# A minibinder against a Bacillales alpha/beta hydrolase

The starting design is a 94-residue minibinder, and its target is an alpha/beta hydrolase from Bacillales. Every structure and binding effect described here is inferred by computation, and none has been observed experimentally.

Target sequence: MQPNIQEHSAKIGTHTMFYRKAGSGSQTVVLMHGIPTNSFLWIEVIPRLAERFTVIAPDMIGYGKSSRASHEELTLPKQADHVRLLLDQLGVHEAHFIGHDLGSGVTQIFATKNPERVSSFVIIDGVAFSNWPLPKVVSLRYPTAPEFEPSPLFIERMMREGLLHQEQLTPELLKAMVEPFQTPSGPSELKEASLALEHHQTEEIVPQLKELTMPATILFGQYDRYLPPYWGLRLSETIPNATFKVLPDCSHYSMIDNPMVVVEEFMLHLEKAATVSV

Starting binder sequence: MMTREEKRKKLLKLIIQQVEISLQEDDNGDPPDLDFSFFDLDKFDSSDPEQLRKFLRQLKKIAENNPNFKYEFPGFISVLRSYYPDDVFDDFER

Predicted starting complex, target first:
């Protein structure tokens, strides 16, 4: 029986932030997507985690069904501030975080700025150090260039090249990723999202990462061509209580390639972390 | 816990795996002109800076001949700097 996934919105300053919510567990798990995805990335993950946890999966400002904004509001530090305000409004004072791609960077920044708010975290196929933004993502800054791909084609190519198992890119999943940017302003919105991305945002917090004390798990798909697994080893050696695992049947979108294995790894992490600290 | 040498070998193993994945996807049909024996980690002394330089010279040659691989080479350098003195990398700066 799948738990009901509720759709909500909250006003965060001048923005509206959309989030998916499921479950009623006493502990909360926050799921953070990246570029150019949204909370639908987690659609196979949410029901499984919701059997034991309250699950919150926001669409970051500038993405999915959330407000659009200029790039100054879309930097990873700003996204961490937006998520903090959402959690304050929801009465969530402490949570586990799971971050994918850009959501990895948001999670790292959030944990370094608000360590008392983070029970544990997982990084999966994530940005770290200088491994981002990709040239493909930088290309979104130039929507008038002759080689520019329209948003639907760009998004579909990003998804397909980031998956090991092409059959997992269902029409429903592709539609969910494409529709939020399939508007006349979609190209300019993706440009603003790309303009916000500077790898210094994760590099500058490395000294603070070395001081973190909460449990962390670092997961990378073996075939992740966007963000190769050797970055995960370095990240796990930087964060004192981190472990690292390579997922052998996964690429960049591990939660789509192999949702059951990914949920197993999340539950292993969460069960261990919930026993130790809460 | 892993020793420093075990960490270096794990990192080199992950780099080698990424190279193998990239070469298998080369649609050009030409095999790379390199000596694959440098990929035998059991015979490779990862703690010897000169052996690492030889490894990096081969990787740089691969990167120059494979456009998608070209962006990964700076990443290899960036990660390896955590485990070796900076002067190991003098010949590999852009």

The binder's helices 1 and 3 lie against a partly helical patch of the target. From helix 1, Leu14, Ile15 and Gln18 meet the target's Tyr230, while Lys10 and Leu14 reach its Leu233 and Phe244. From helix 3, Val79 rests on the target's Tyr230, Trp231 and Arg234. In a binder loop, Glu25 forms a salt bridge with the target's Arg225.

Each mutant is built on the running best and compared with it. All residues numbered above 100 belong to the target.

## 1. K10N + E25D

The binder's Lys10 lies against Leu233 and Phe244, and Glu25 pairs with Arg225. Shortening both leaves predicted affinity about the same, and the starting design stays. Asn10 only grazes Leu233, and Asp25 hardly reaches Arg225, so neither original contact seems essential here.

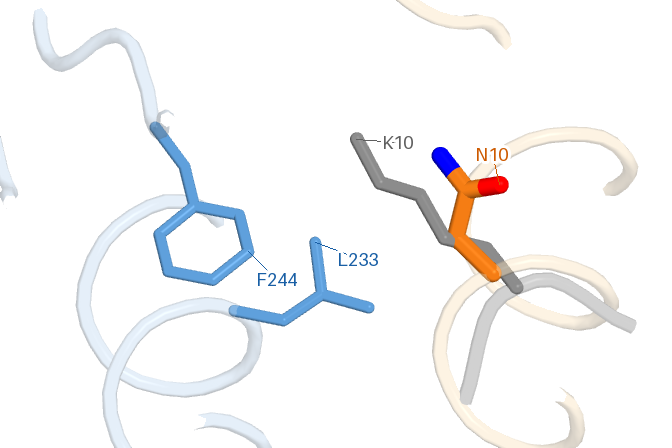
K10N near the target's Leu233 and Phe244, with the old side chain gray, the new one orange and target residues blue. Dashes in these pictures mark polar contacts in a single prediction; the description keeps to bonds found in a majority of the models.

## 2. Y83G

Tyr83, on binder helix 3, only brushes the target's Glu237. The glycine mutant performs comparably in silico and is not kept. Gly83 has no lasting target contact, while Leu11 gains one with Leu233 and Ser78 with Trp231. The tyrosine probably contributes little in this design, or the new contacts make up for it.

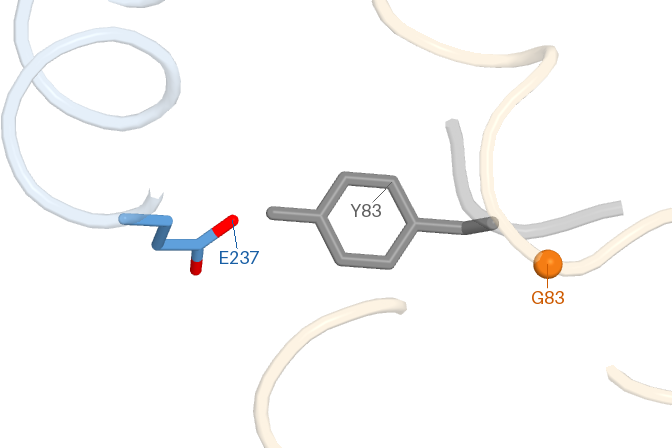
Y83G beside the target's Glu237.

## 3. V79W

Val79 sits on helix 3 against the target's Tyr230, Trp231 and Arg234. Tryptophan here is expected to reduce affinity sharply. The mutant cannot be placed reliably on the target, so its contacts are unknown. A bulky indole probably does not fit where compact valine does.

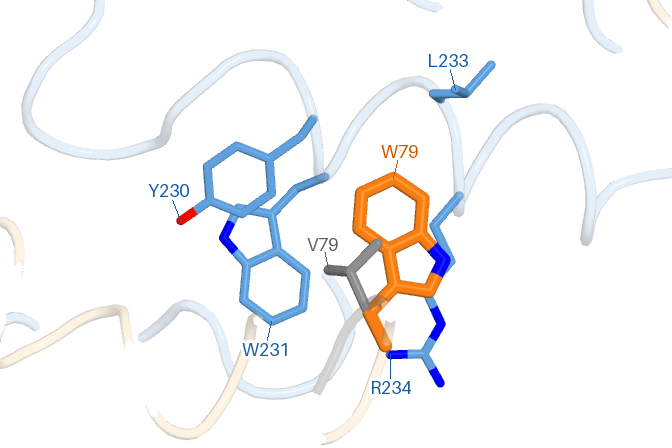
V79W laid onto the earlier design's pose, with the target's Tyr230, Trp231, Leu233 and Arg234.

## 4. Q17E + Q18E

On helix 1, Gln17 has no persistent target contact, and Gln18 lies against Pro228 and Tyr230. By the model, the mutant is about as likely to bind, so the running best is unchanged. Glu17 stays clear of the target, while Glu18 keeps the packing and adds a salt bridge to Arg225. That bridge may only repay the cost of drawing charged groups away from water.

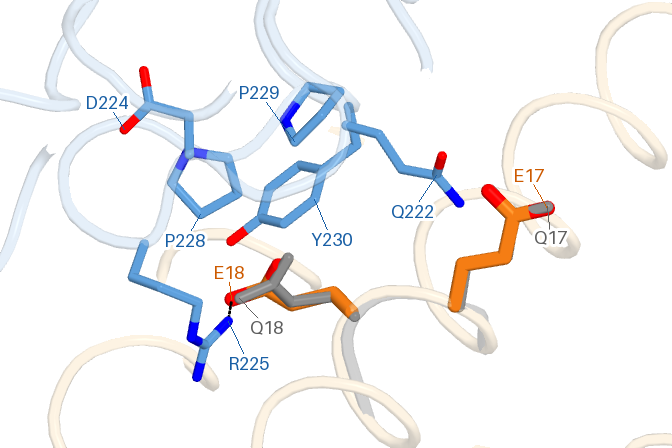
Q17E + Q18E near the target's Arg225, Pro228 and Tyr230.

## 5. L14V + I21L

The binder's Leu14 spans Tyr230, Leu233 and Phe244, and Ile21, farther along helix 1, meets Tyr223. This mutant underperforms badly in silico, and no dependable binding arrangement emerges. Valine is shorter than leucine and less suited to helices, so it may leave a gap, but the change at position 21 could also be responsible.

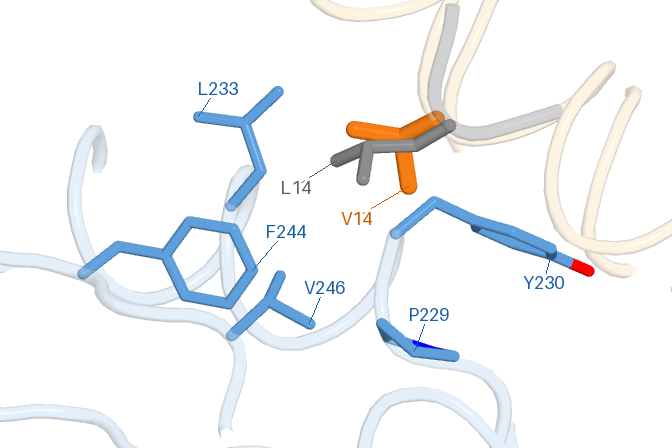
L14V with the target's Pro229, Tyr230, Leu233, Phe244 and Val246.

## 6. S22L + G75H

Ser22 on helix 1 makes no sustained target contact, and Gly75 on helix 3 just skims Tyr230 and Trp231. Together the substitutions are expected to enhance affinity, and this mutant becomes the running best.

His75 now rests against both aromatic rings, and the binder's Glu72 gains a hydrogen bond to Tyr230. Histidine plausibly fills space that glycine leaves empty. Leu22 remains off the target but could stabilize its helix, so the credit cannot be divided.

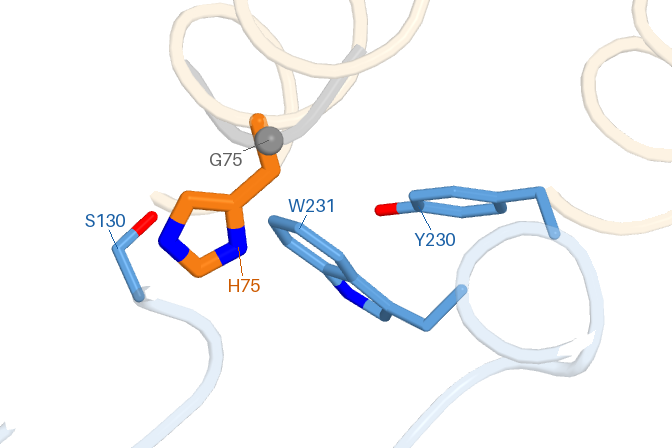
G75H beside the target's Ser130, Tyr230 and Trp231.

## 7. H75Y

Here only His75 changes, at its site against the target's Tyr230 and Trp231. The mutant is less likely to bind, by the model, and histidine stays. Tyr75 touches the same residues, so the contacts do not explain the decline. Histidine's smaller ring may simply fit better.

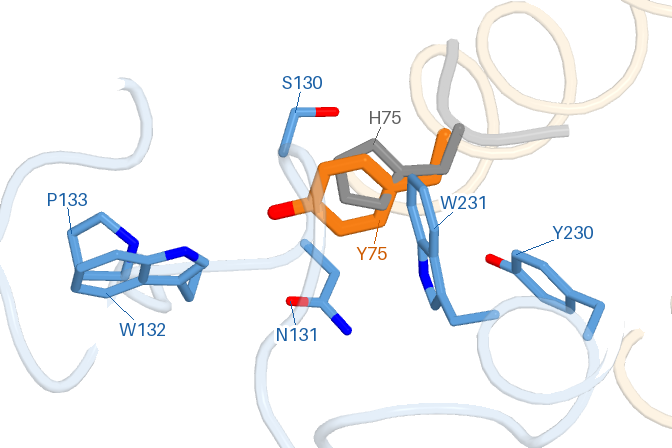
H75Y with the target's Asn131, Pro133, Tyr230 and Trp231.

## 8. F73Y + L80M

Neither Phe73 nor Leu80, both on helix 3, holds a contact with the target. The mutant outperforms the running best in silico and replaces it. The new side chains also stay off the target, but the binder's Tyr83 now meets Leu233. A small adjustment in how helix 3 sits could be responsible, though neither substitution is tested alone.

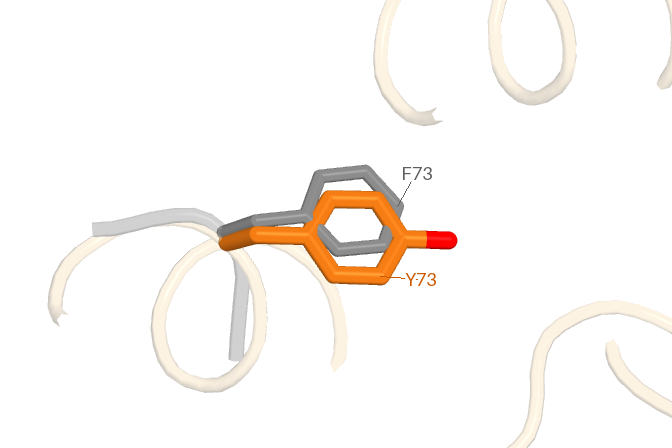
F73Y, with no target residue near enough to be drawn.

## 9. E72I + Y83Q

On helix 3, Glu72 hydrogen-bonds to the target's Tyr230, and Tyr83 lies against Leu233 and Glu237. Predicted affinity falls steeply, and the pair is dropped.

Ile72 cannot make that hydrogen bond and scarcely touches Tyr230. Gln83 hydrogen-bonds to Glu237 but leaves Leu233, and His75 gains contact with Asn131. The earlier tolerance of Gly83 points toward position 72, although residue 83 has since become more involved in the interface.

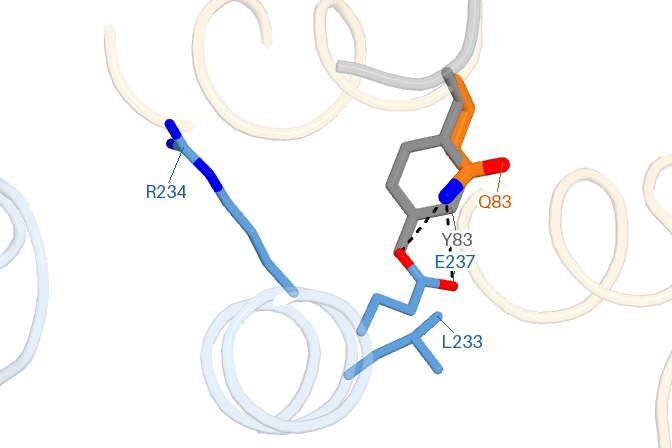
Y83Q near the target's Leu233, Arg234 and Glu237.

## 10. E72N + V79W

These substitutions replace Glu72, the hydrogen-bond partner of Tyr230, and Val79, which nestles against Tyr230, Trp231 and Arg234. By the model, the result is far less likely to bind, and its position on the target is uncertain. V79W alone does similar damage in mutant 3, so little can be learned about Asn72.

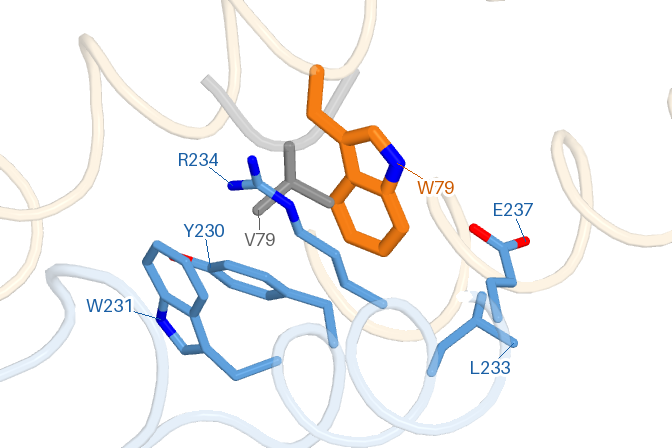
V79W among the target's Tyr230, Trp231, Leu233, Arg234 and Glu237.

## 11. I21T + E72K

The binder's Ile21 contacts Tyr223, and Glu72 bonds to Tyr230. A large reduction in affinity is expected, and the model finds no convincing placement. Threonine offers less hydrophobic surface, while lysine reverses the charge at position 72 near the target's positive Arg225. Either could account for the loss.

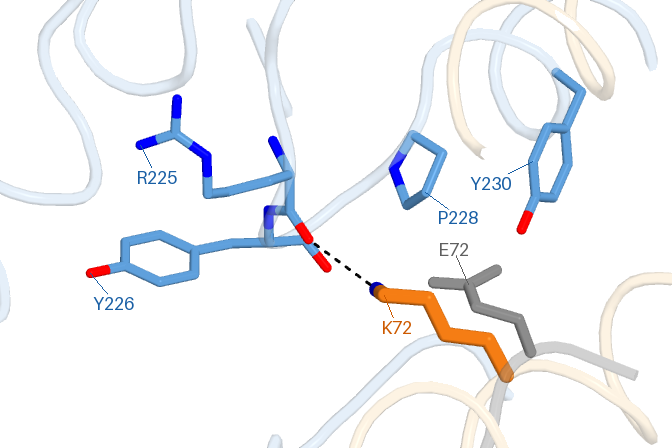
E72K near the target's Arg225, Tyr226, Pro228 and Tyr230.

## 12. E25M + H75A

Glu25 forms the loop's salt bridge to Arg225, and His75 leans on Tyr230 and Trp231. The mutant underperforms in silico and is set aside. Met25 makes only glancing contact with Arg225, and Ala75 keeps Trp231 but loses Tyr230. Since mutant 1 tolerates a loosened Arg225 contact, lost packing at position 75 is the likelier cause, though removing the charge may also matter.

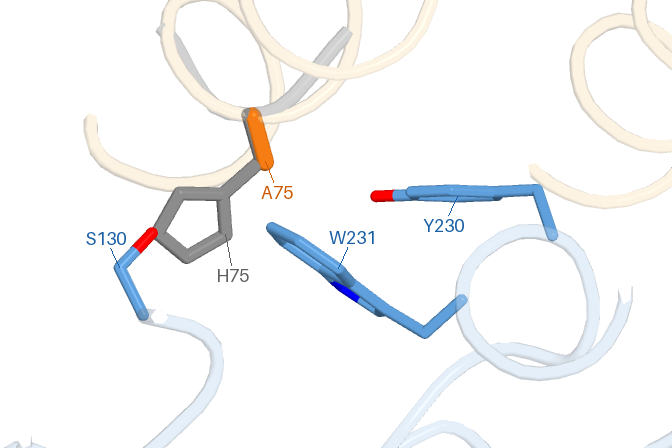
H75A beside the target's Ser130, Tyr230 and Trp231.

## 13. L14F + E72R

Leu14 now contacts the target's Pro229, Tyr230, Leu233 and Phe244, and Glu72 still bonds to Tyr230. This pair is expected to reduce affinity greatly.

Phe14 reaches Val246 but loses Leu233. Arg72 leaves Tyr230 to touch Pro228 and hydrogen-bond to the backbone of Arg225 and Tyr226. Elsewhere in the binder, Lys10 loses Leu233 and Phe244, Leu11 moves from Leu233 to Tyr230, and Tyr71 bonds to the backbone of Pro133. The larger side chains seem to shift the binder, and the new hydrogen bonds apparently do not compensate.

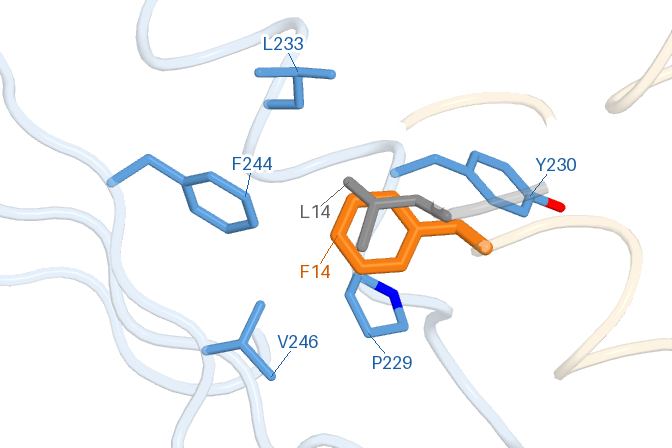
L14F with the target's Pro229, Tyr230, Leu233, Phe244 and Val246.

## 14. L11P + E25G

Leu11 on helix 1 touches the target's Leu233, and Glu25 pairs with Arg225. The model rates this mutant less likely to bind, and it is not adopted. Pro11 still meets Leu233, but Gly25 no longer engages the target, and the binder's Lys7 loses Glu237. Proline lacks the amide hydrogen used in helical bonding and may distort helix 1, while the missing salt bridge may add to the cost.

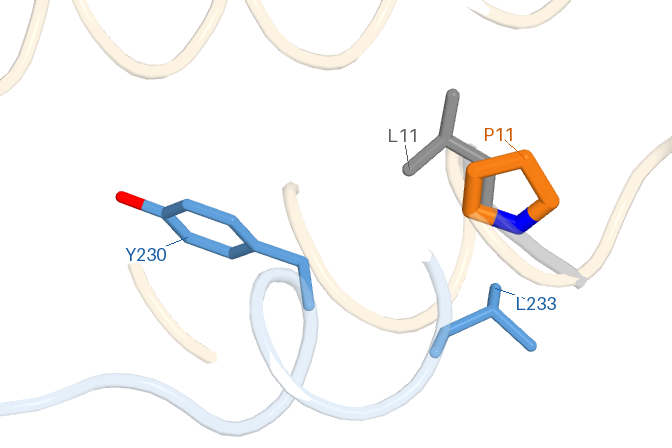
L11P near the target's Tyr230 and Leu233.

## 15. L34V + S78E

Leu34 lies in a binder loop without regular target contact, and Ser78 on helix 3 hydrogen-bonds to Arg234. The mutant is expected to enhance affinity and becomes the running best.

Glu78 forms a salt bridge with Arg234, hydrogen-bonds to Ser130 and lies against Trp231. These interactions appear to outweigh its closeness to the negatively charged Glu203. Val34 stays off the target, making Glu78 the more plausible contributor, although it is not tested alone.

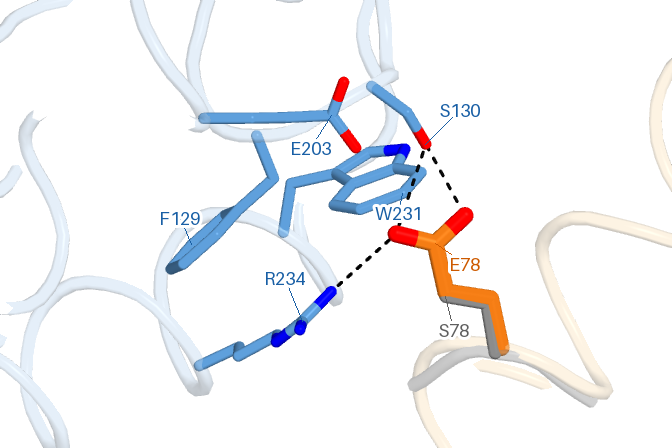
S78E with the target's Ser130, Glu203, Trp231 and Arg234.

## 16. Y83F

The binder's Tyr83 rests on Leu233 and Glu237, and this substitution removes only its hydroxyl. The mutant outperforms the running best in silico and is kept. Phe83 retains those contacts and adds Arg234, while Ser82 now lies against Arg234 and Ile21 against Arg225. Without the hydroxyl, the ring may settle more closely onto the nonpolar parts of the target's side chains.

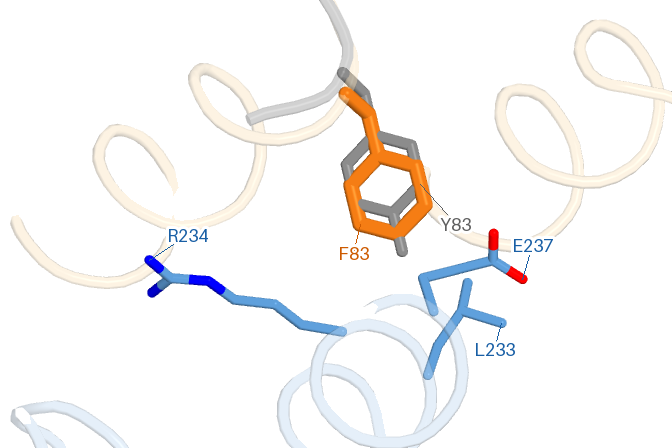
Y83F against the target's Leu233, Arg234 and Glu237.

## The resulting design

Mutant 16 is the overall best, carrying S22L + L34V + F73Y + G75H + S78E + L80M + Y83F. By the model, it is far more likely to bind than the starting design, and its interface is predicted with confidence.

Final binder sequence: MMTREEKRKKLLKLIIQQVEILLQEDDNGDPPDVDFSFFDLDKFDSSDPEQLRKFLRQLKKIAENNPNFKYEYPHFIEVMRSFYPDDVFDDFER

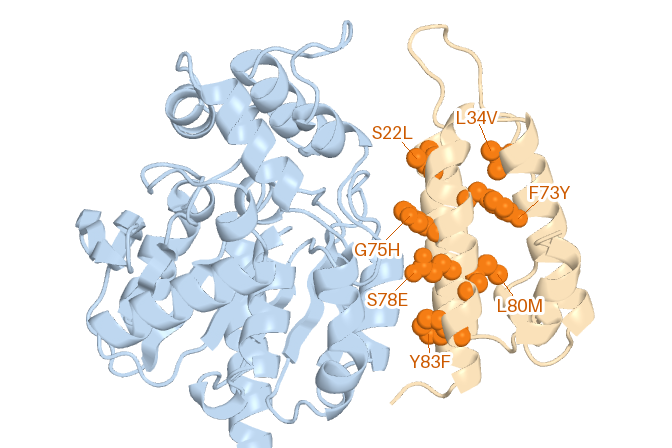
The final complex, with the target pale blue, the binder pale orange and side chains that differ from the start shown as orange spheres.

## What this target wants from a binder

The predictions favor close packing around the target's Tyr230, Trp231, Leu233 and Arg234. On the binder, that means compact valine at 79, histidine at 75 and phenylalanine at 83. They also favor retaining aliphatic Leu14 and Ile21, glutamate at 72 to hydrogen-bond with Tyr230, and glutamate at 78 to pair with Arg234, although these positions are only ever changed alongside others. The binder's Lys10 and Gln18 appear more forgiving, and either acidic residue seems acceptable at 25.

The clearest things to avoid, by the model, are tryptophan at 79 and tyrosine at 75. Paired substitutions also caution against resizing Leu14, putting a positive or nonpolar side chain at 72, and placing proline in helix 1. An added hydrogen bond or salt bridge does not by itself promise better predicted affinity, and seems most useful when the packing around Tyr230 and Leu233 is preserved.